# Side-chain substitutions in a minibinder against an ArnR1-like protein

The target was the ArnR1-like winged helix-turn-helix domain-containing protein from Methanothrix.

Target sequence: MRARRSKDQIIVEILNICEKGENLTNIVYRSSISFASIKAYLAVLMKNDLLIYQDGSPRIYKTTPKGLAMRDRLEGLHKLMEGLKI

Starting binder sequence: SDEEVVELMKSELQEMVRYDDKFDLEEYLERIKSRSSNEKLVSQFAPALRVYARTPPEDRREAVDELFQDLEDVGKQ

Folding the sequences together gives this model.
Amino acid sequence: MRARRSKDQIIVEILNICEKGENLTNIVYRSSISFASIKAYLAVLMKNDLLIYQDGSPRIYKTTPKGLAMRDRLEGLHKLMEGLKI
Amino acid sequence: SDEEVVELMKSELQEMVRYDDKFDLEEYLERIKSRSSNEKLVSQFAPALRVYARTPPEDRREAVDELFQDLEDVGKQ
Repeated sequence: MRARRSKDQIIVEILNICEKGENLTNIVYRSSISFASIKAYLAVLMKNDLLIYQDGSPRIYKTTPKGLAMRDRLEGLHKLMEGLKI
Repeated sequence: SDEEVVELMKSELQEMVRYDDKFDLEEYLERIKSRSSNEKLVSQFAPALRVYARTPPEDRREAVDELFQDLEDVGKQ
């Protein structure tokens, strides 16, 4: 159980990692998620306007204000669920 | 120079993809550190090497392409 993260927990971690902007290499490194899986998460987050890709130099992914709000809501739900486990 | 370090990193990663040799991350990092005192380049490359080492061999070609792109960004700064 503790070796695997839920999809919601992974989303929170990515939104946290990208709060001030981060490149793909460091997102993969800090999240400890496979390259293929991280690209799928990033695509879904961008589709839902939770994350934005800034194509410049450097190329970075940055969490949007909507993404920060979603992060806060998911963290709150996660804390409630942890309190319900025995 | 910083450009020479970036080219060394690219050459080493290309050789690992081509030959699928056993990779010693710590030995490689020490070799790079011996050729450069640039902390910014090392701080970007160390995560890249650790990502490469954790990536299954079948996914490494795509990973190397992304690592190269991020390395080039650091080199332009």

All structures and changes in binding described here were predicted by computation, and none was observed experimentally.

## Step 1. Gln69Leu

Gln69Leu, in the binder's fourth helix, was predicted to leave the stability of the complex essentially unchanged. Glutamine and leucine both lay against target Arg59, suggesting that this contact did not need a polar amide. The starting design was retained.

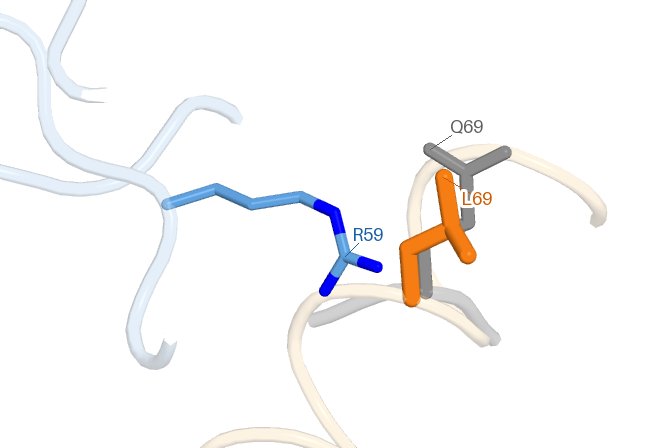
Gln69Leu beside target Arg59, with the old side chain in gray, the new one in orange and the target in blue. Here and below, any dashes link polar atoms that lie close in one sampled model; some don't hold up in repeat predictions, and the text doesn't count them.

## Step 2. Gln44Asn

In the binder's third helix, Gln44Asn was predicted to destabilize the complex and was discarded. Glutamine had formed a hydrogen bond with target Asn23. Asparagine carries the same amide on a shorter chain and may have lacked the reach, although it could not be placed reliably in the model.

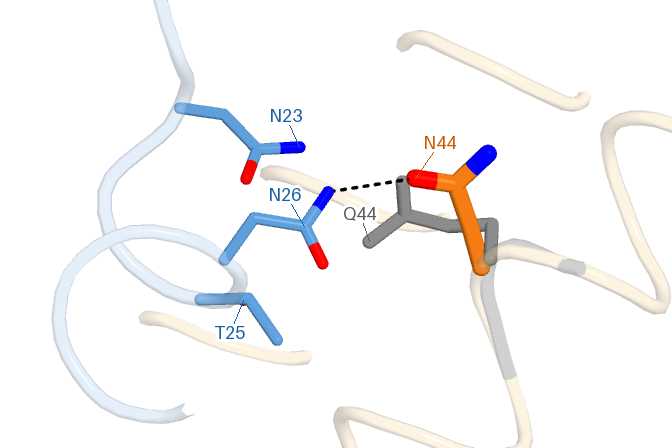
Gln44Asn with target Asn23, Thr25 and Asn26.

## Step 3. Leu67Ile

Leu67Ile, in the fourth helix, was predicted to stabilize the complex greatly, giving a new best design so far. Leucine had rested against target Thr25, whereas isoleucine only grazed it, so the contacts did not explain the gain. Isoleucine branches closer to the backbone and may have altered how the helix sat.

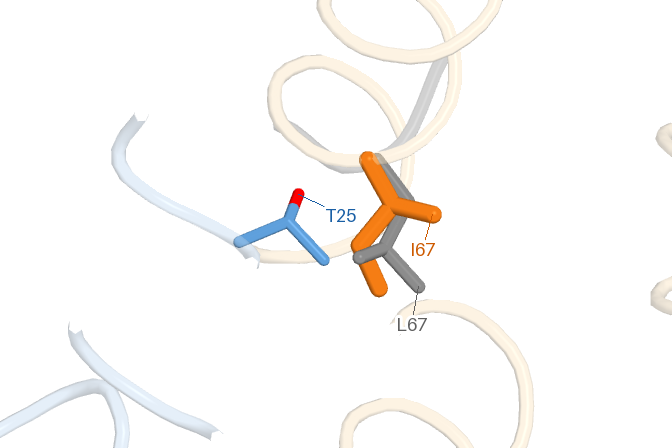
Leu67Ile next to target Thr25.

## Step 4. Glu66Asp

A large destabilization was predicted for Glu66Asp, in the same helix, and glutamate was kept. The shorter aspartate still touched target Leu24 and Phe35 and paired with target Lys39, but lost the salt bridge to target Arg59. Binder Asp70 also lost its bridge to that arginine, and binder Asp73 its hydrogen bond to target Ser57. The effects thus spread along the helix, though these losses need not have caused the penalty.

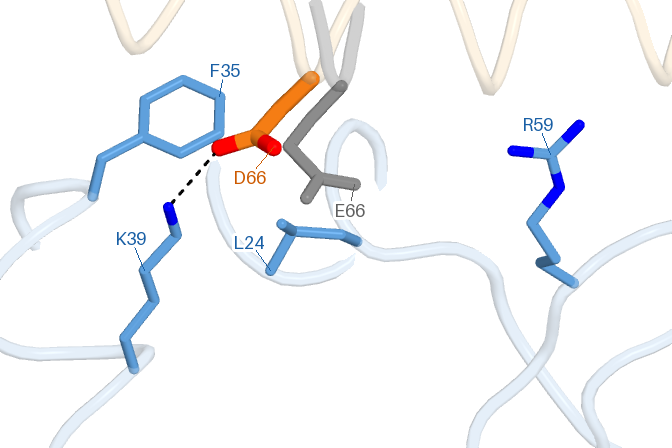
Glu66Asp among target Leu24, Phe35, Lys39 and Arg59.

## Step 5. Ala48Asn and Ile67Leu

Together, Ala48Asn in the third helix and the reversion Ile67Leu in the fourth were predicted to destabilize the complex severely, and neither was kept. Both replaced residues had only brushed target Thr25, and the positions of their successors were uncertain. Undoing step 3 plausibly contributed, but the effect of the asparagine could not be separated.

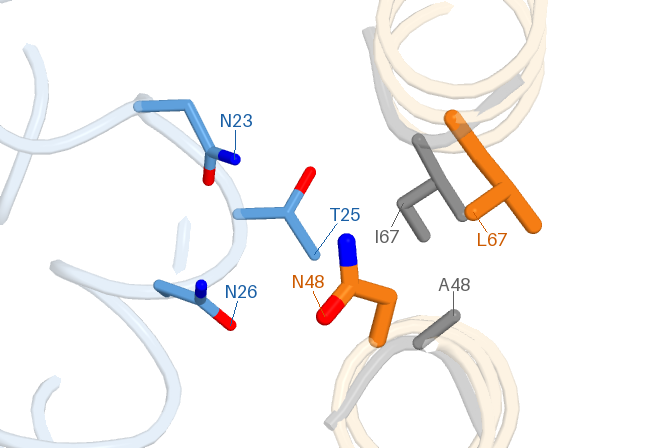
Ala48Asn and Ile67Leu with target Asn23, Thr25 and Asn26.

## Step 6. Glu62Gly

Glu62Gly, in the fourth helix, was predicted to destabilize the complex and was dropped. Neither residue made lasting contact with the target. Elsewhere, binder Glu66 settled against target Lys39, and binder Asp73 lost its hydrogen bond to target Ser57. Because glycine makes a backbone more flexible, the cost may have come from a less stable helix.

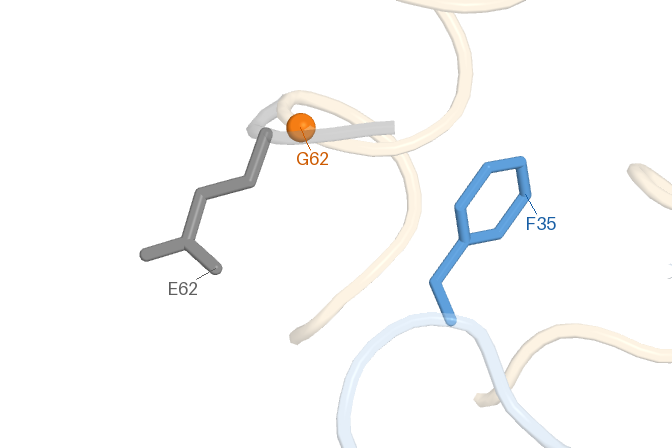
Glu62Gly near target Phe35.

## Step 7. Pro47Ile

The third-helix substitution Pro47Ile was predicted to stabilize the complex, and it joined Ile67 in the best design so far. Both side chains lay against target Tyr29, but isoleucine may have covered the ring better while restoring the backbone NH that proline lacks. Polar contacts also shifted: target Arg59 exchanged its salt bridge with binder Glu66 for a hydrogen bond with binder Gln69, and binder Asp73 released target Ser57.

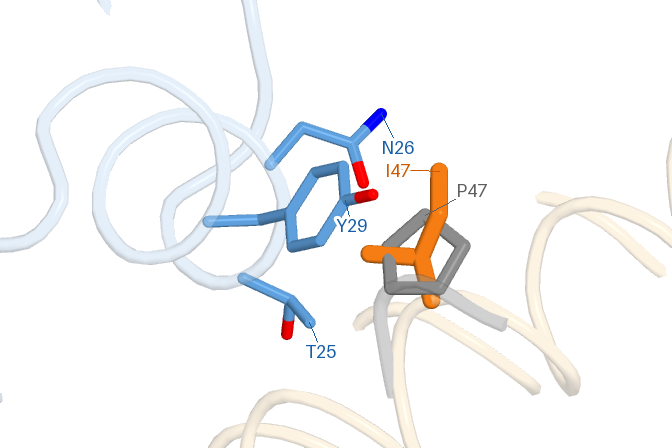
Pro47Ile with target Thr25, Asn26 and Tyr29.

## Step 8. Asp70His

Asp70His, in the fourth helix, was predicted to destabilize the complex strongly and was rejected. Aspartate had sat against target Asn23 and Thr25, hydrogen bonding to both the backbone and the side chain of the threonine. Histidine touched both residues and bonded to the asparagine instead, while binder Gln69 lost a hydrogen bond to target Arg59. The bulkier ring probably could not reproduce the bonding geometry of a compact carboxylate.

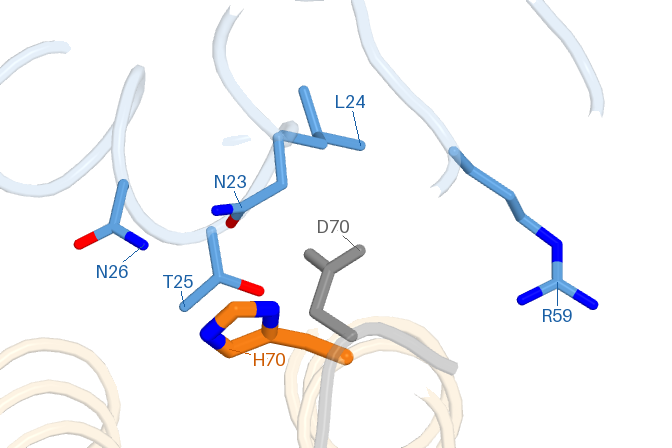
Asp70His among target Asn23, Leu24, Thr25, Asn26 and Arg59.

## Step 9. Gly75Ala

No appreciable change in stability was predicted for Gly75Ala, near the end of the fourth helix. Neither residue engaged the target consistently, and alanine's greater preference for helices apparently mattered little so close to the terminus. Glycine stayed.

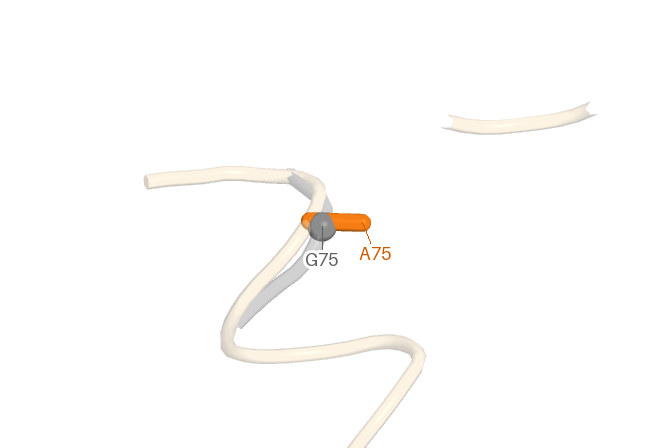
Gly75Ala, with no target residue near enough to be drawn.

## Step 10. Arg54His

Arg54His, in the third helix, was predicted neither to stabilize nor to destabilize the complex, and was not adopted. Arginine had leaned on target Tyr29 and hydrogen bonded to the backbone of target Val28 and Tyr29, whereas histidine made no persistent contact. Those bonds may have been worth little more than the bonds to water that they replaced.

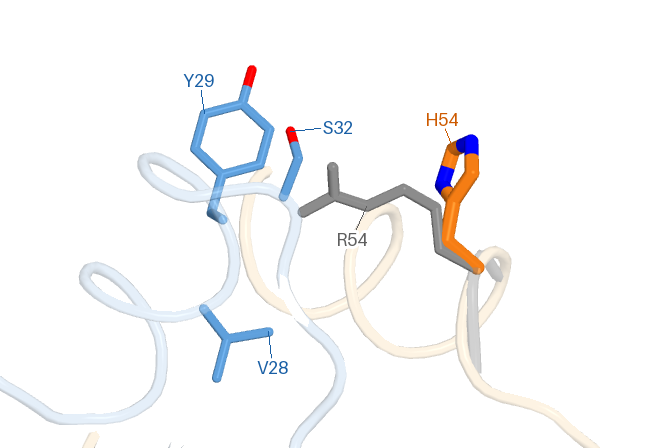
Arg54His with target Val28, Tyr29 and Ser32.

## Step 11. Asp70Tyr

With Asp70Tyr in the fourth helix, the complex was predicted to be greatly destabilized, so aspartate remained. The model gave no dependable placement for the tyrosine. A large aromatic side chain was presumably ill suited to the site where aspartate had hydrogen bonded to target Thr25.

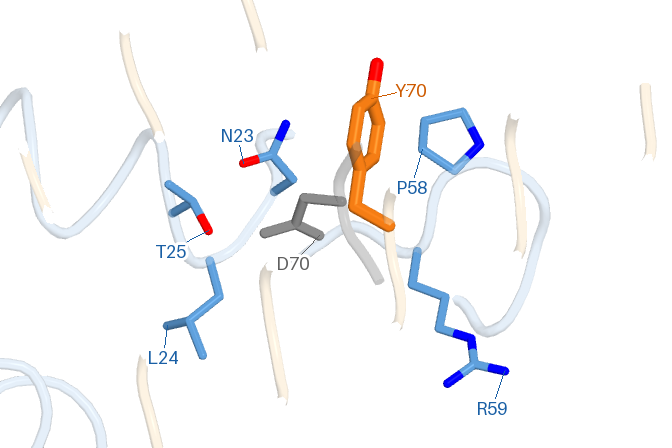
Asp70Tyr among target Asn23, Leu24, Thr25, Pro58 and Arg59.

## Step 12. Lys76Arg

Predicted stability stayed about level after Lys76Arg, at the end of the fourth helix, and lysine was kept. Lysine had scarcely reached target Ser57, while arginine brought its positive charge near that of target Arg59. Binder Gln69 also lost a hydrogen bond to target Arg59. Any repulsion may have been softened by solvent and by the mobility of the helix end.

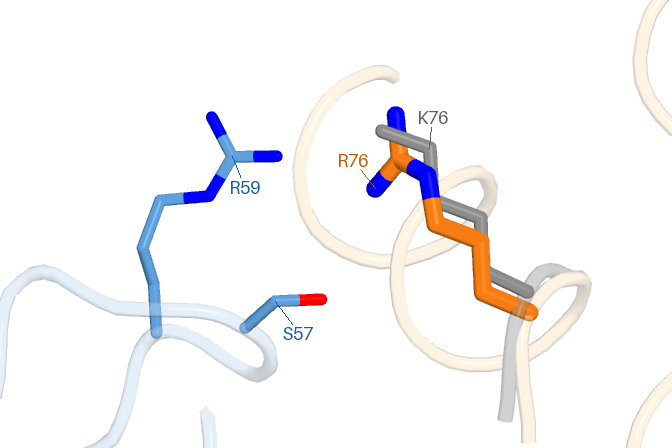
Lys76Arg near target Ser57 and Arg59.

## Step 13. Arg54Asn and Glu66Asn

Combining Arg54Asn in the third helix with Glu66Asn in the fourth was predicted to leave the complex about as stable as before, and neither was carried forward. Binder Asn54 gave up the contacts with target Val28 and Tyr29. Binder Asn66 stayed against target Leu24 and Phe35 but lost the contact and salt bridge with target Lys39, and a hydrogen bond from binder Gln69 to target Arg59 disappeared.

Unless the two substitutions offset each other, the salt bridge was dispensable. Since asparagine is about as long as aspartate, shortening alone seemed an insufficient explanation for step 4, although the surrounding sequence had also changed.

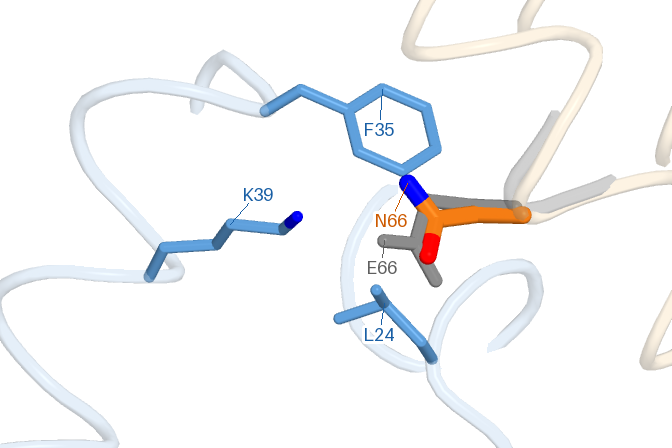
Glu66Asn with target Leu24, Phe35 and Lys39.

## Step 14. Ala63Leu and Gln69Leu

Ala63Leu and Gln69Leu, both in the fourth helix, were jointly predicted to stabilize the complex and entered the best design so far. Binder Leu63 offered target Phe35 a larger nonpolar side chain than alanine had, while binder Leu69 stayed against target Arg59 without glutamine's hydrogen bonds. Binder Glu62 came to rest on target Phe35 and Lys39, and binder Val51, Arg54 and Glu66 lost their packing against target Phe35, Tyr29 and Lys39, respectively.

Gln69Leu had been neutral in step 1, which hinted that better coverage of the phenylalanine mattered. That comparison used an earlier design, however, so the gain could be assigned only to the pair.

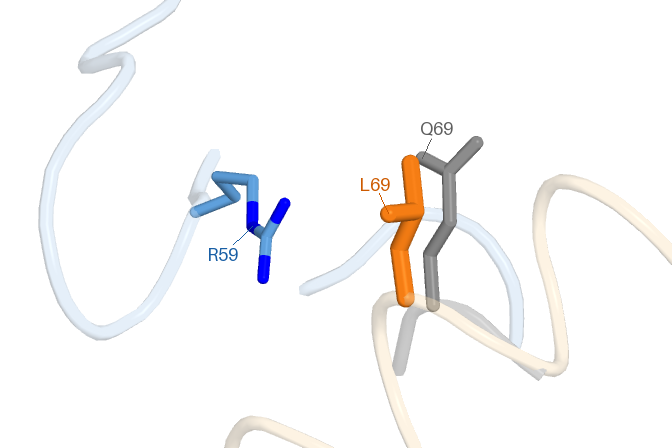
Gln69Leu alongside target Arg59.

## Step 15. Glu62Val and Asp73Ile

The fourth-helix pair Glu62Val and Asp73Ile was predicted to destabilize the complex and was set aside. Valine still touched target Phe35 but could not replace glutamate's salt bridge to target Lys39. Aspartate had rested on target Pro58 and engaged both the backbone and the charge of target Arg59, whereas isoleucine met only target Ser57.

Binder Glu66 and Asp70 formed salt bridges with target Arg59 instead, and Asp70 lost its packing against target Thr25. Removing either acid, or placing two β-branched residues in a helix, could have caused the loss.

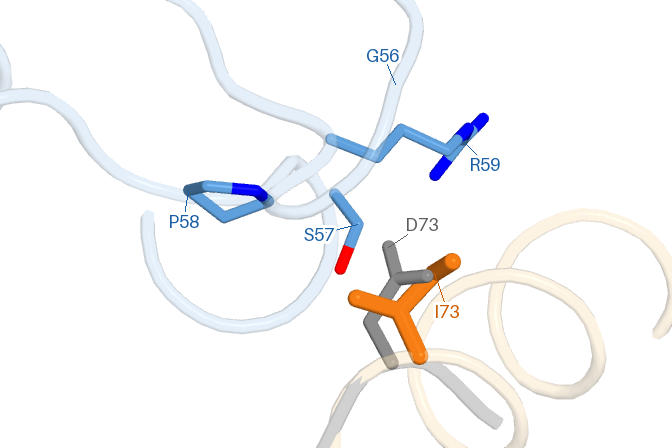
Asp73Ile with target Gly56, Ser57, Pro58 and Arg59.

## Step 16. Leu63Val

Leu63Val, in the fourth helix, made little difference to the predicted stability of the complex, and leucine was retained. Valine preserved the contact with target Phe35, and binder Arg54 returned to lie against target Tyr29. Either branched nonpolar side chain appeared to suit the phenylalanine ring.

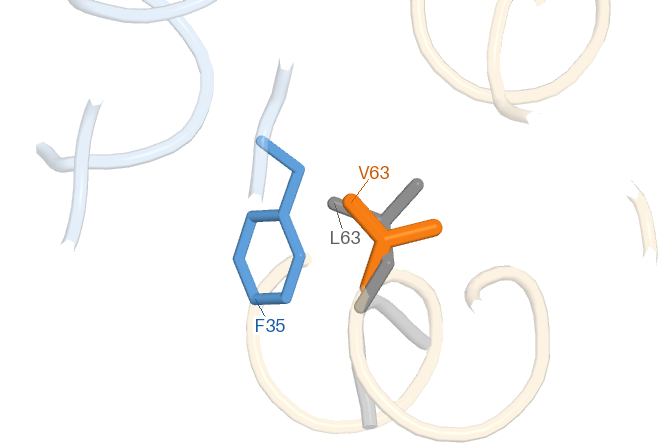
Leu63Val beside target Phe35.

## Step 17. Asp70Leu

A pronounced destabilization of the complex was predicted for Asp70Leu, in the fourth helix, and it was not kept. Leucine still lay against target Asn23 and Thr25, and binder Val51 gained contact with that threonine, but aspartate's hydrogen bonds were gone. Because leucine roughly resembles aspartate in shape, the result suggested that this site needed hydrogen-bond acceptors as well as a fit.

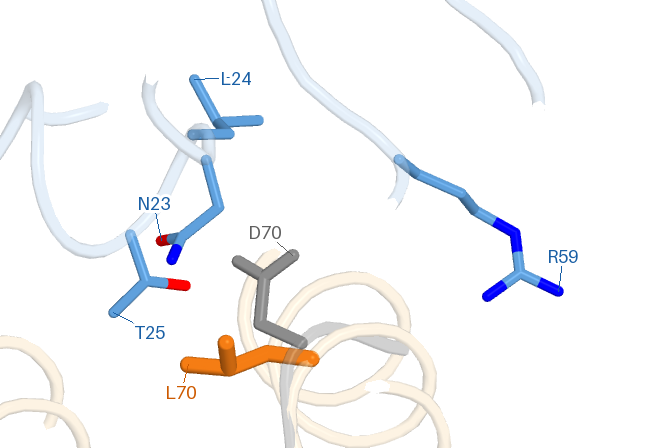
Asp70Leu among target Asn23, Leu24, Thr25 and Arg59.

## Step 18. Arg54Leu

Arg54Leu, in the third helix, was predicted to have no clear effect on stability, so arginine stayed. Leucine lost the hydrogen bonds to the backbone of target Val28 and Tyr29 and found no regular partner. As with histidine and asparagine, the result implied that these bonds contributed little.

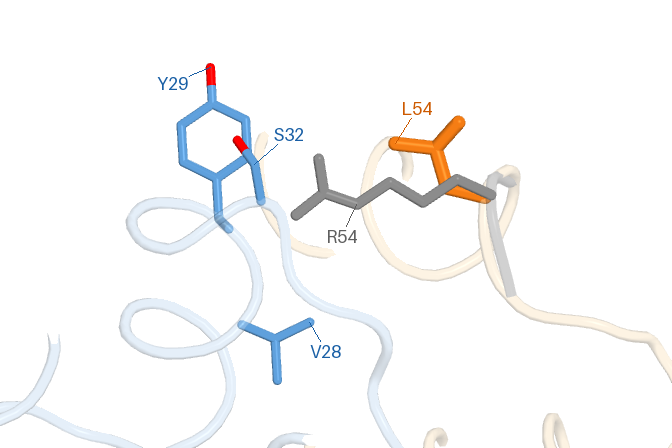
Arg54Leu with target Val28, Tyr29 and Ser32.

## The final design and the preferences of the target

The best design overall emerged from step 14. It carried Pro47Ile, Ala63Leu, Leu67Ile and Gln69Leu, and was predicted to form a far more stable complex than the starting design, with a confidently modelled interface.

Final binder sequence: SDEEVVELMKSELQEMVRYDDKFDLEEYLERIKSRSSNEKLVSQFAIALRVYARTPPEDRRELVDEIFLDLEDVGKQ

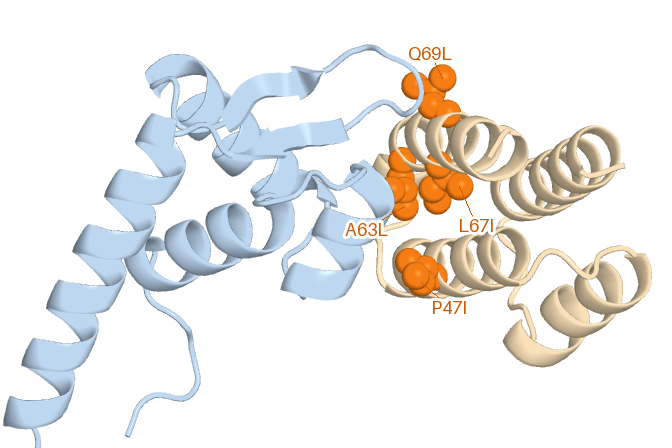
The final complex, with the target in pale blue, the binder in pale orange and the side chains that differ from the start as orange spheres.

The predictions favored nonpolar side chains over the target's aromatic residues: isoleucine at binder position 47 against target Tyr29, and leucine or valine at position 63 against target Phe35. Binder Arg50 and Val51 also covered the tyrosine but were never varied. Isoleucine was strongly preferred to leucine at binder position 67, for reasons the contacts did not reveal.

The clearest polar preference was for binder Asp70, hydrogen bonded to target Thr25, where histidine, tyrosine and leucine all carried large predicted penalties. Glutamine was favored over asparagine at binder position 44, which bonded to target Asn26 in the final model. Binder Glu62 and Asp73, facing target Lys39 and Arg59, also appeared worth keeping, although their salt bridges were removed only together. Binder positions 54, 69, 75 and 76 tolerated the substitutions tried.

On the binder, the predictions argued against glycine at position 62, aspartate at 66 and the joint replacement of the acids at 62 and 73 with nonpolar residues. Overall, they favored branched hydrophobic side chains over the target's rings, acids facing its basic residues, and a small carboxylate at target Thr25.